# An antibody Fv against a clostridial YokE-like PH domain

A leucine in a loop of the YokE-like PH domain-containing protein from Clostridia sits between the heavy chain (HC) and light chain (LC) of this antibody Fv. All structures are predictions, and the effect of each replacement is inferred from how the modelled interface is rated, not measured.

Target: MAIKIYTENFPEKIMEKLFSNHVISQKDDILAVYVNTFLGHINDACIITPEKIIQWINKRNAVERKVLSFKKIKDITYEEKGLYGYINYHLSTKKTFVIKLNRQDGEKFYNLSRETWEKSEE

Starting Fv: VH: DVQLQESGPGLVKPSQSLSLTCTVTGYSDISGAYQNWIRQFPGNKLEWMGYIDSSGSTDYNPSLKSRISITRDTSKNQFFLQLNSVTTEDTATYYCAIVPENSQYWGQGTLVTVSA VL: DIVLTQSPTIMSVSPGEKVTLTCSASSSDEDAVMYWYQQKPGSSPKVWIYSTSNLMSGVPARFSGSGSGTSYSLTISSMEAEDAASYFCLQDNLGLWTFGGGTKLELK

The two are predicted to dock like this:
């Protein structure tokens, strides 16, 4: 598995795949993209916009797009276990939306998520 | 168990088209994985030919782009290779492969000989 | 276009010896991800090492991978008879795959 986080200079091939799979649209203002790949296959992705987080799961028996409005987030927490960082998006419904990242990159993506969320709460 | 099987003619004449089918069993829906064609020449050199992704979009090796087409029929769990205007240099063992999450499955390969 | 060079083409190694296989890329690209494949005669290639250094499930711990930029290697700490195979490096660059020419590893 190869985890990549982009905050600028988004690769055209990655953005084309996200667009053609209807994960993002031309209306979305993209602040950051996380992708988890294997041999070019995107296993999952997460996109930060000013208003929402978009998760895409592209697994053997599950293809799923989830949209998480910042307005529905109660808290964002971060924890590290082994080689991974876990970002927990705690919803007002008491459900939790979790992203698993490489430990080195996890804190960076968490900080961006939290900063964007805090700005949206203002 | 996931199994892939290549099928098609083993002999093709120069200037004609090479057409192969990959049939996938033990995997419920190939649209969730990338479908690839790879070939191995005499002398064991490997060449990635291209793929079709979950959205139906294709990407091809630039060296083949003018004469290759990859398509699929997800209702039959099959995908297809067409290589046009073949020469003797296209003689190789052709493999199909799928890349689901964190894994890769290959067929056994089928030899295609291009000869007058 | 990227070229992956593997040398030597054939390597003969005695049991228990340390083996190092190399893969040199003609240029570097920060979007590229490097893999190693093992292929035994009569079989299709199998991905062996992913993302430079991570072993696929079932790969013996005597295998390791390393590298960065344009220089990558696969190491076997102690050669076993079952390790005799052809080994290919692969670069995945945003869905485009390039294979190295391969090294055939033989038991002396």
């Amino acid at each position: 598995m190869a985890i990549k986080i982009y905050t600028e200079n988004f690769p055209e091939k990655i953005m084309e795949k996200l667009f053609s799979n209807h994960v993002i649209s031309q209306k979305d203002d993209i602040l950051a993209v996380y992708v988890n790949t294997f041999l070019g296959h995107i296993n999952d992705a997460c996109i930060i916009t000013p208003e929402k987080i978009i998760q895409w799961i592209n697994k053997r028996n599950a293809v799923e797009r989830k949209v998480l409005s910042f307005k529905k987030i109660k808290d964002i927490t971060y924890e590290e276990k082994g080689l991974y960082g876990y970002i927990n998006y705690h919803l007002s419904t008491k459900k939790t939306f979790v992203i698993k990242l490489n430990r080195q990159d996890g804190e960076k993506f968490y900080n961006l998520s939290r900063e964007t969320w805090e700005k949206s709460e203002e | 168990d996931v199994q892939l099987q290549e099928s098609g003619p083993g002999l093709v004449k120069p200037s004609q088209s090479l057409s192969l089918t990959c049939t996938v069993t033990g995997y419920s829906d190939i649209s969730g994985a990338y479908q690839n064609w790879i070939r191995q020449f005499p002398g064991n050199k490997l060449e990635w030919m291209g793929y079709i992704d979950s959205s139906g979009s294709t990407d091809y090796n630039p060296s083949l782009k003018s004469r290759i087409s990859i398509t699929r029929d997800t209702s039959k769990n099959q995908f297809f290779l067409q290589l046009n205007s073949v020469t003797t240099e296209d003689t190789a063992t052709y493999y199909c492969a799928i890349v689901p999450e964190n894994s890769q499955y290959w067929g056994q390969g089928t030899l295609v000989t291009v000869s007058a | 276009d990227i070229v992956l060079t593997q040398s030597p083409t054939i390597m003969s190694v005695s049991p228990g010896e340390k083996v190092t296989l190399t893969c040199s890329a003609s240029s570097s690209d920060e979007d590229a991800v490097m893999y190693w494949y093992q292929q035994k005669p009569g079989s299709s290639p199998k991905v062996w090492i992913y993302s430079t250094s991570n072993l696929m499930s079932g790969v013996p711990a005597r295998f390791s991978g390393s590298g960065s930029g344009t220089s990558y290697s696969l190491t076997i700490s102690s050669m076993e008879a079952e390790d005799a195979a052809s080994y290919f490096c692969l670069q995945d660059n945003l869905g485009l795959w390039t294979f190295g020419g391969g090294t055939k590893l033989e038991l002396k």

Numbering is sequential along each chain. Binder residues carry HC or LC, and unprefixed residues belong to the target.

The leucine is L39, surrounded by LC Y35, LC D92, LC W97 and HC Q104. The site also takes in neighboring F38, G40 and H41, the N-terminus, a helix bearing K13 through N21, and the loop around R60. Each mutant is built on and compared with the incumbent, the best design so far.

## HC Y34->S and HC V99->T

HC Y34 in CDR-H1 rests against G40 and H41, while HC V99 in CDR-H3 only grazes F38, L39 and H41. The pair is computed to be favorable and becomes the incumbent. Serine hydrogen-bonds to H41 through both side chain and backbone. Threonine settles against F38, L39 and H41, adding a backbone bond to H41. Removing the ring may allow a closer polar fit, though neither replacement is tested alone.

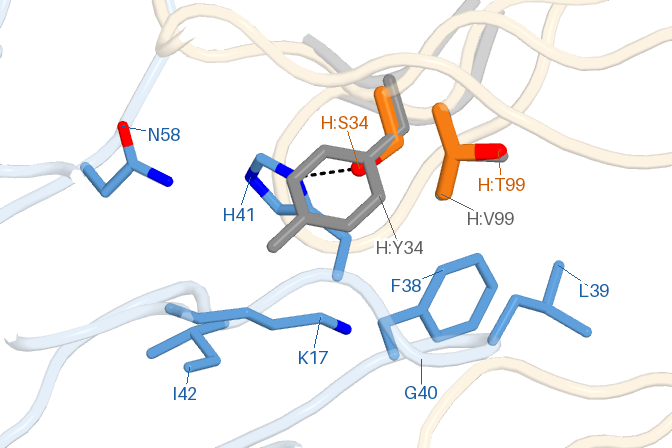
HC Y34->S and HC V99->T near F38, L39 and H41, with old side chains gray, new ones orange and target residues blue. These views use one predicted model apiece and draw its polar contacts as dashes; the text goes by what most predictions agree on, which may be fewer bonds.

## HC P100->I

HC P100 in CDR-H3 lightly brushes F38, H41 and N43. With isoleucine the ranking is about unchanged, and proline stays. The new side chain reaches R60 and HC E101 gains a backbone bond to N43, apparently without net benefit.

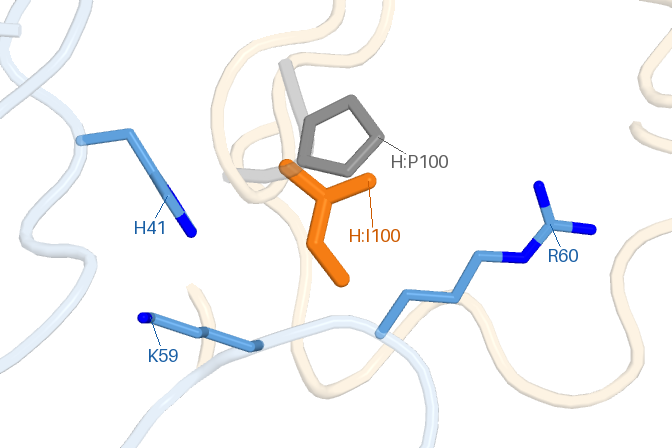
HC P100->I beside H41, K59 and R60.

## HC G26->F

HC G26 in CDR-H1 hydrogen-bonds to R60 through its backbone. The replacement is computed to be neutral and is set aside. Phenylalanine loses that bond and scarcely meets R60, suggesting that this edge position contributes little.

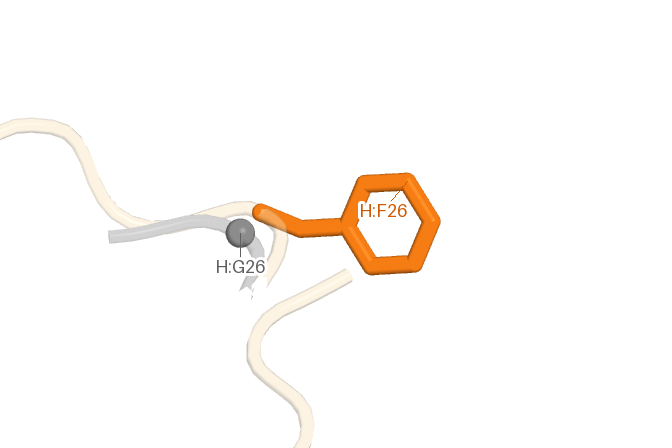
HC G26->F, with no target residue close enough to draw.

## LC D92->S

In CDR-L3, LC D92 lies against L39 and hydrogen-bonds to the G40 backbone. This mutant ranks worse, so aspartate remains. Serine keeps the bond but loses the L39 contact, so the larger side chain probably matters for enclosing the leucine.

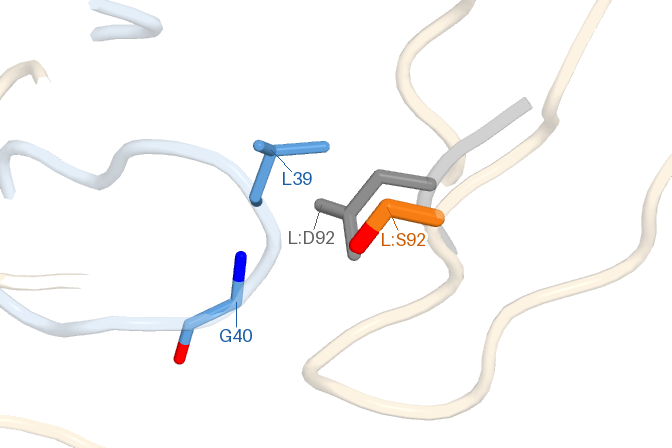
LC D92->S beside L39 and G40.

## HC G32->N and HC P100->V

HC G32 in CDR-H1 makes faint contact with H41, N58 and V63, as HC P100 does with F38, H41 and N43. The mutant ranks better, and both replacements carry forward. Asparagine hydrogen-bonds to the K59 and R60 backbones and leans on R60 and V63. Valine also meets R60, while HC T99 and HC N102 lose their bonds to H41 and N43, respectively. Since isoleucine reached R60 without benefit, asparagine's hold on the loop is a plausible cause, but it is not isolated.

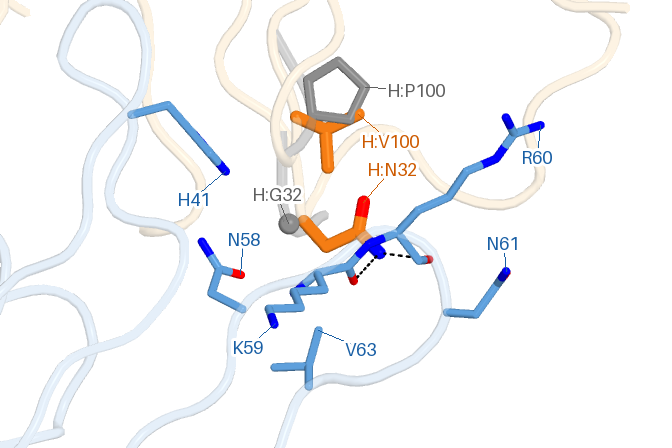
HC G32->N and HC P100->V around K59, R60 and V63.

## HC N102->E

HC N102 in CDR-H3 now only skims M1, F38 and N43. Glutamate ranks about level with the incumbent and is not kept. It rests on M1 without forming a salt bridge, so its charge seems to go unused.

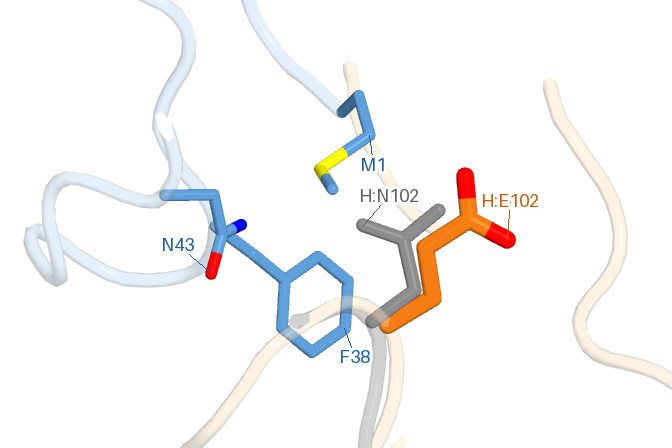
HC N102->E near M1, F38 and N43.

## HC E101->H and LC G95->Q

HC E101 in CDR-H3 lies along K59 and hydrogen-bonds to N43 and the R60 backbone. LC G95 in CDR-L3 is just within reach of K17 and G40. Together the replacements are computed to be unfavorable and are dropped. Histidine contacts N43 and bonds to the N58 backbone, glutamine meets K13, and HC N32 loses its bonds to K59 and R60. A disturbed hold on that loop could be responsible, as could losing glycine's flexibility.

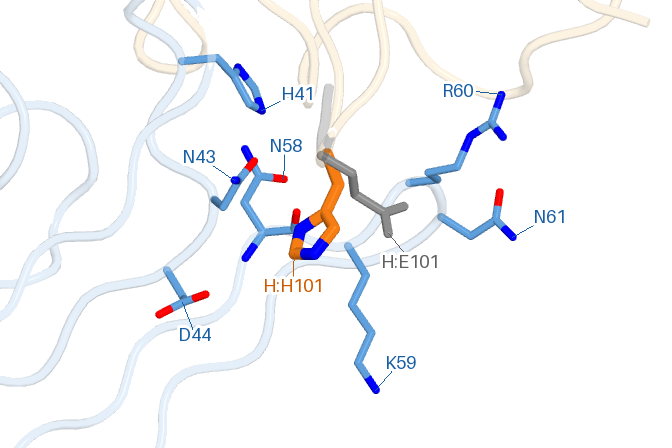
HC E101->H among N43, N58, K59 and R60.

## LC Y35->F and LC S51->N

LC Y35 in CDR-L1 covers F38 and L39 and bonds to the L39 backbone, while LC S51 in CDR-L2 bonds to the M1 backbone. The ranking hardly moves, and the incumbent stands. Phenylalanine keeps the ring contacts without the hydrogen bond, and asparagine preserves the bond to M1. The tyrosine's hydroxyl therefore looks dispensable in this pairing.

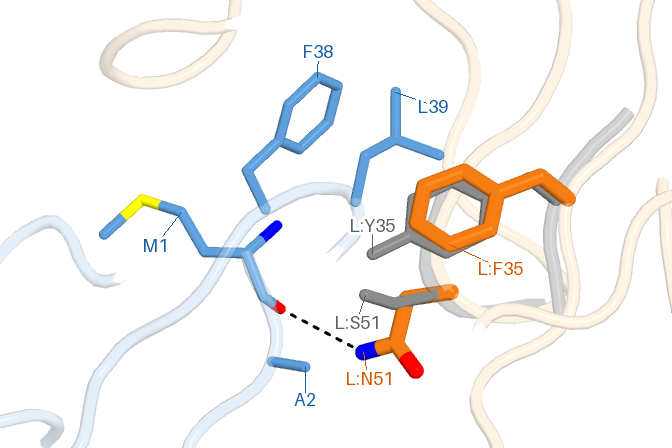
LC Y35->F and LC S51->N near M1, F38 and L39.

## HC D53->W and HC N102->Y

HC D53 in CDR-H2 grazes K17, and HC N102 sits loosely by M1, F38 and N43. The aromatic pair is computed to be neutral and is not adopted. Tryptophan lies on E16 and K17, while tyrosine fits against M1, F38 and N43 and bonds to N36. Contacts lost elsewhere, at H41, K17 and N21, may offset these gains.

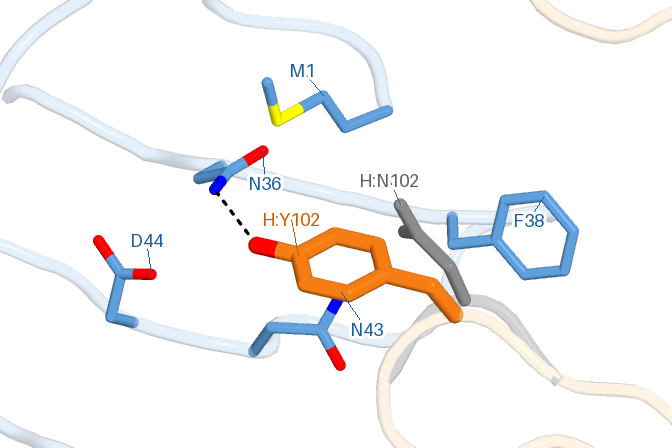
HC N102->Y among M1, N36, F38 and N43.

## HC S34->G

HC S34 touches H41 and bonds to it through side chain and backbone. Glycine ranks about the same, so serine stays. Only the backbone bond survives, which suggests that small size matters more here than the hydroxyl.

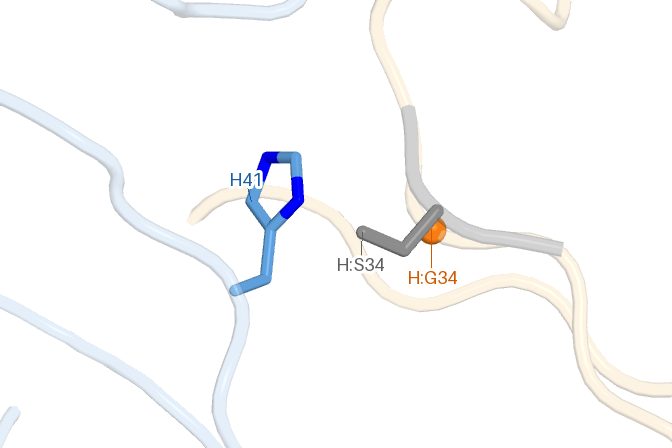
HC S34->G beside H41.

## LC S51->Q and LC G95->D

LC S51 bonds to the M1 backbone, and LC G95 lightly touches K17 and G40. The mutant ranks far worse and is discarded. Glutamine retains the bond and adds contact with M1 and A2. Aspartate meets K13 without a salt bridge, while LC L94 and LC L96 lose contact with that lysine. Both mutants replacing LC G95 fare poorly, hinting that CDR-L3 needs glycine there, though each carries another replacement.

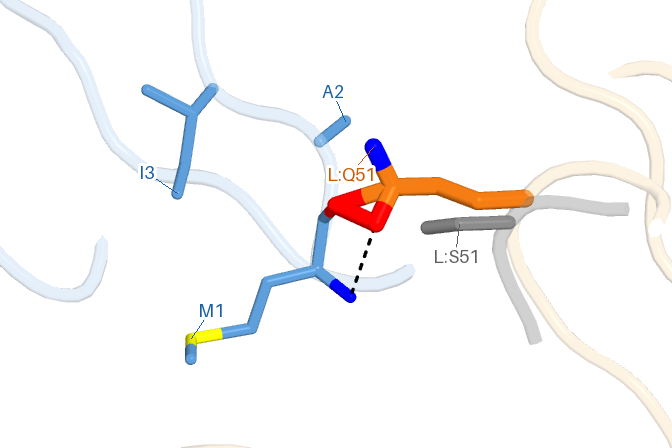
LC S51->Q beside M1, A2 and I3.

## HC S34->V and HC S57->Q

HC S34 is hydrogen-bonded to H41, whereas HC S57 in CDR-H2 scarcely reaches S20. This combination is computed to be unfavorable, and both serines remain. Valine touches H41 without bonding to it, and glutamine bonds to E16. Given that glycine is tolerated, a branched side chain may hinder the backbone's approach to H41, although glutamine could share the blame.

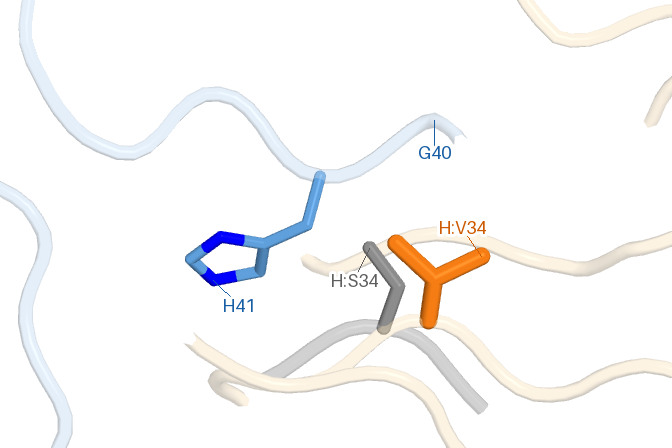
HC S34->V beside G40 and H41.

## HC S54->H

HC S54 in CDR-H2 hydrogen-bonds to N21 on the helix. Histidine ranks better and joins the incumbent. Its ring reaches V63 on a strand, while HC D53 takes over bonding to N21. The gain belongs to this replacement and probably comes from covering nonpolar surface while N21 keeps a partner.

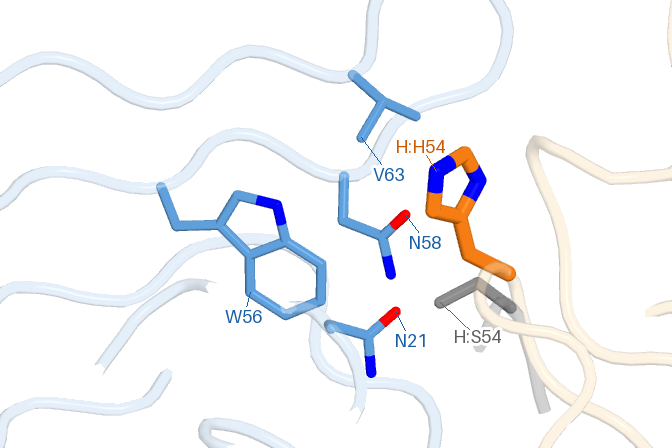
HC S54->H near N21, W56, N58 and V63.

## HC D53->Y and LC W97->M

HC D53 now bonds to N21, and LC W97 in CDR-L3 flanks L39 and bonds to its backbone. The computed effect is neutral, leaving the incumbent in place. Tyrosine lies over K17 and N21 and bonds to S20. Methionine still touches L39 but loses the hydrogen bond. Both may be tolerated, or their effects may cancel.

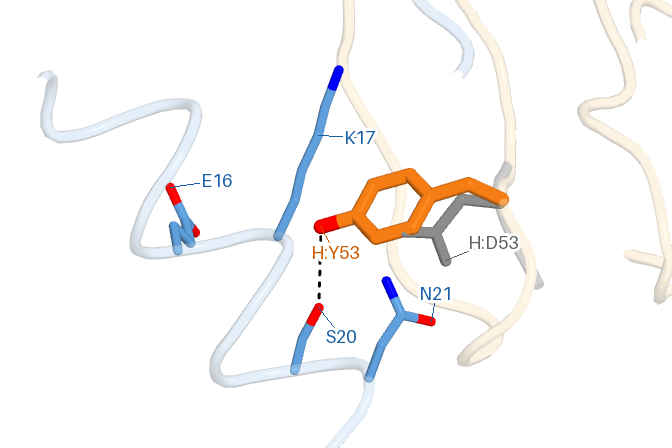
HC D53->Y along E16, K17, S20 and N21.

## The resulting design

The best design carries HC G32->N, HC Y34->S, HC S54->H, HC V99->T and HC P100->V, with LC unchanged. It ranks far better than the start, and its interface is predicted with confidence.

Final Fv: VH: DVQLQESGPGLVKPSQSLSLTCTVTGYSDISNASQNWIRQFPGNKLEWMGYIDHSGSTDYNPSLKSRISITRDTSKNQFFLQLNSVTTEDTATYYCAITVENSQYWGQGTLVTVSA VL: DIVLTQSPTIMSVSPGEKVTLTCSASSSDEDAVMYWYQQKPGSSPKVWIYSTSNLMSGVPARFSGSGSGTSYSLTISSMEAEDAASYFCLQDNLGLWTFGGGTKLELK

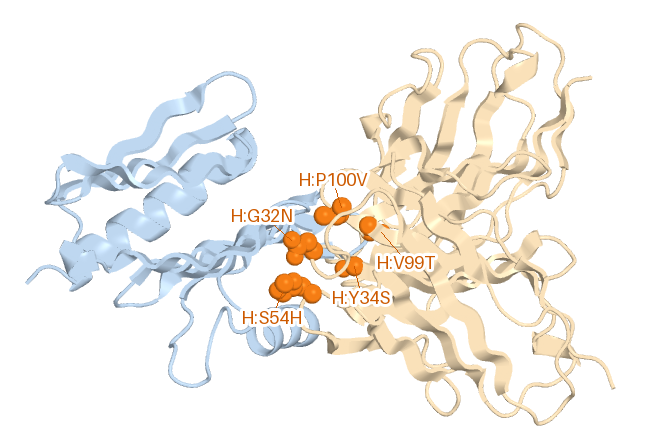
The final complex, with the target pale blue, the binder pale orange and side chains that differ from the start as orange spheres.

## What the target wants

The predictions favor enclosing F38 and L39 with aromatic and other nonpolar surface, supplied here by LC Y35, LC Y50, LC M56 and LC W97. At LC 92 they prefer aspartate, which both touches L39 and bonds to G40, over serine.

Near H41 they favor a small residue at HC 34, serine or glycine, alongside HC T99. The R60 loop suits a mix of hydrogen bonds to its backbone, from HC N32 and HC E101, and nonpolar contact from HC V100. Histidine at HC 54, reaching V63, is the only gain traced to a single replacement.

On the evidence of paired replacements only, it seems best to avoid valine at HC 34, histidine at HC 101, and glutamine or aspartate in place of LC G95. Added bulk at HC 26, HC 53 or HC 102 brings no computed benefit in the mutants tried, so a larger side chain or extra contact does not by itself improve predicted binding.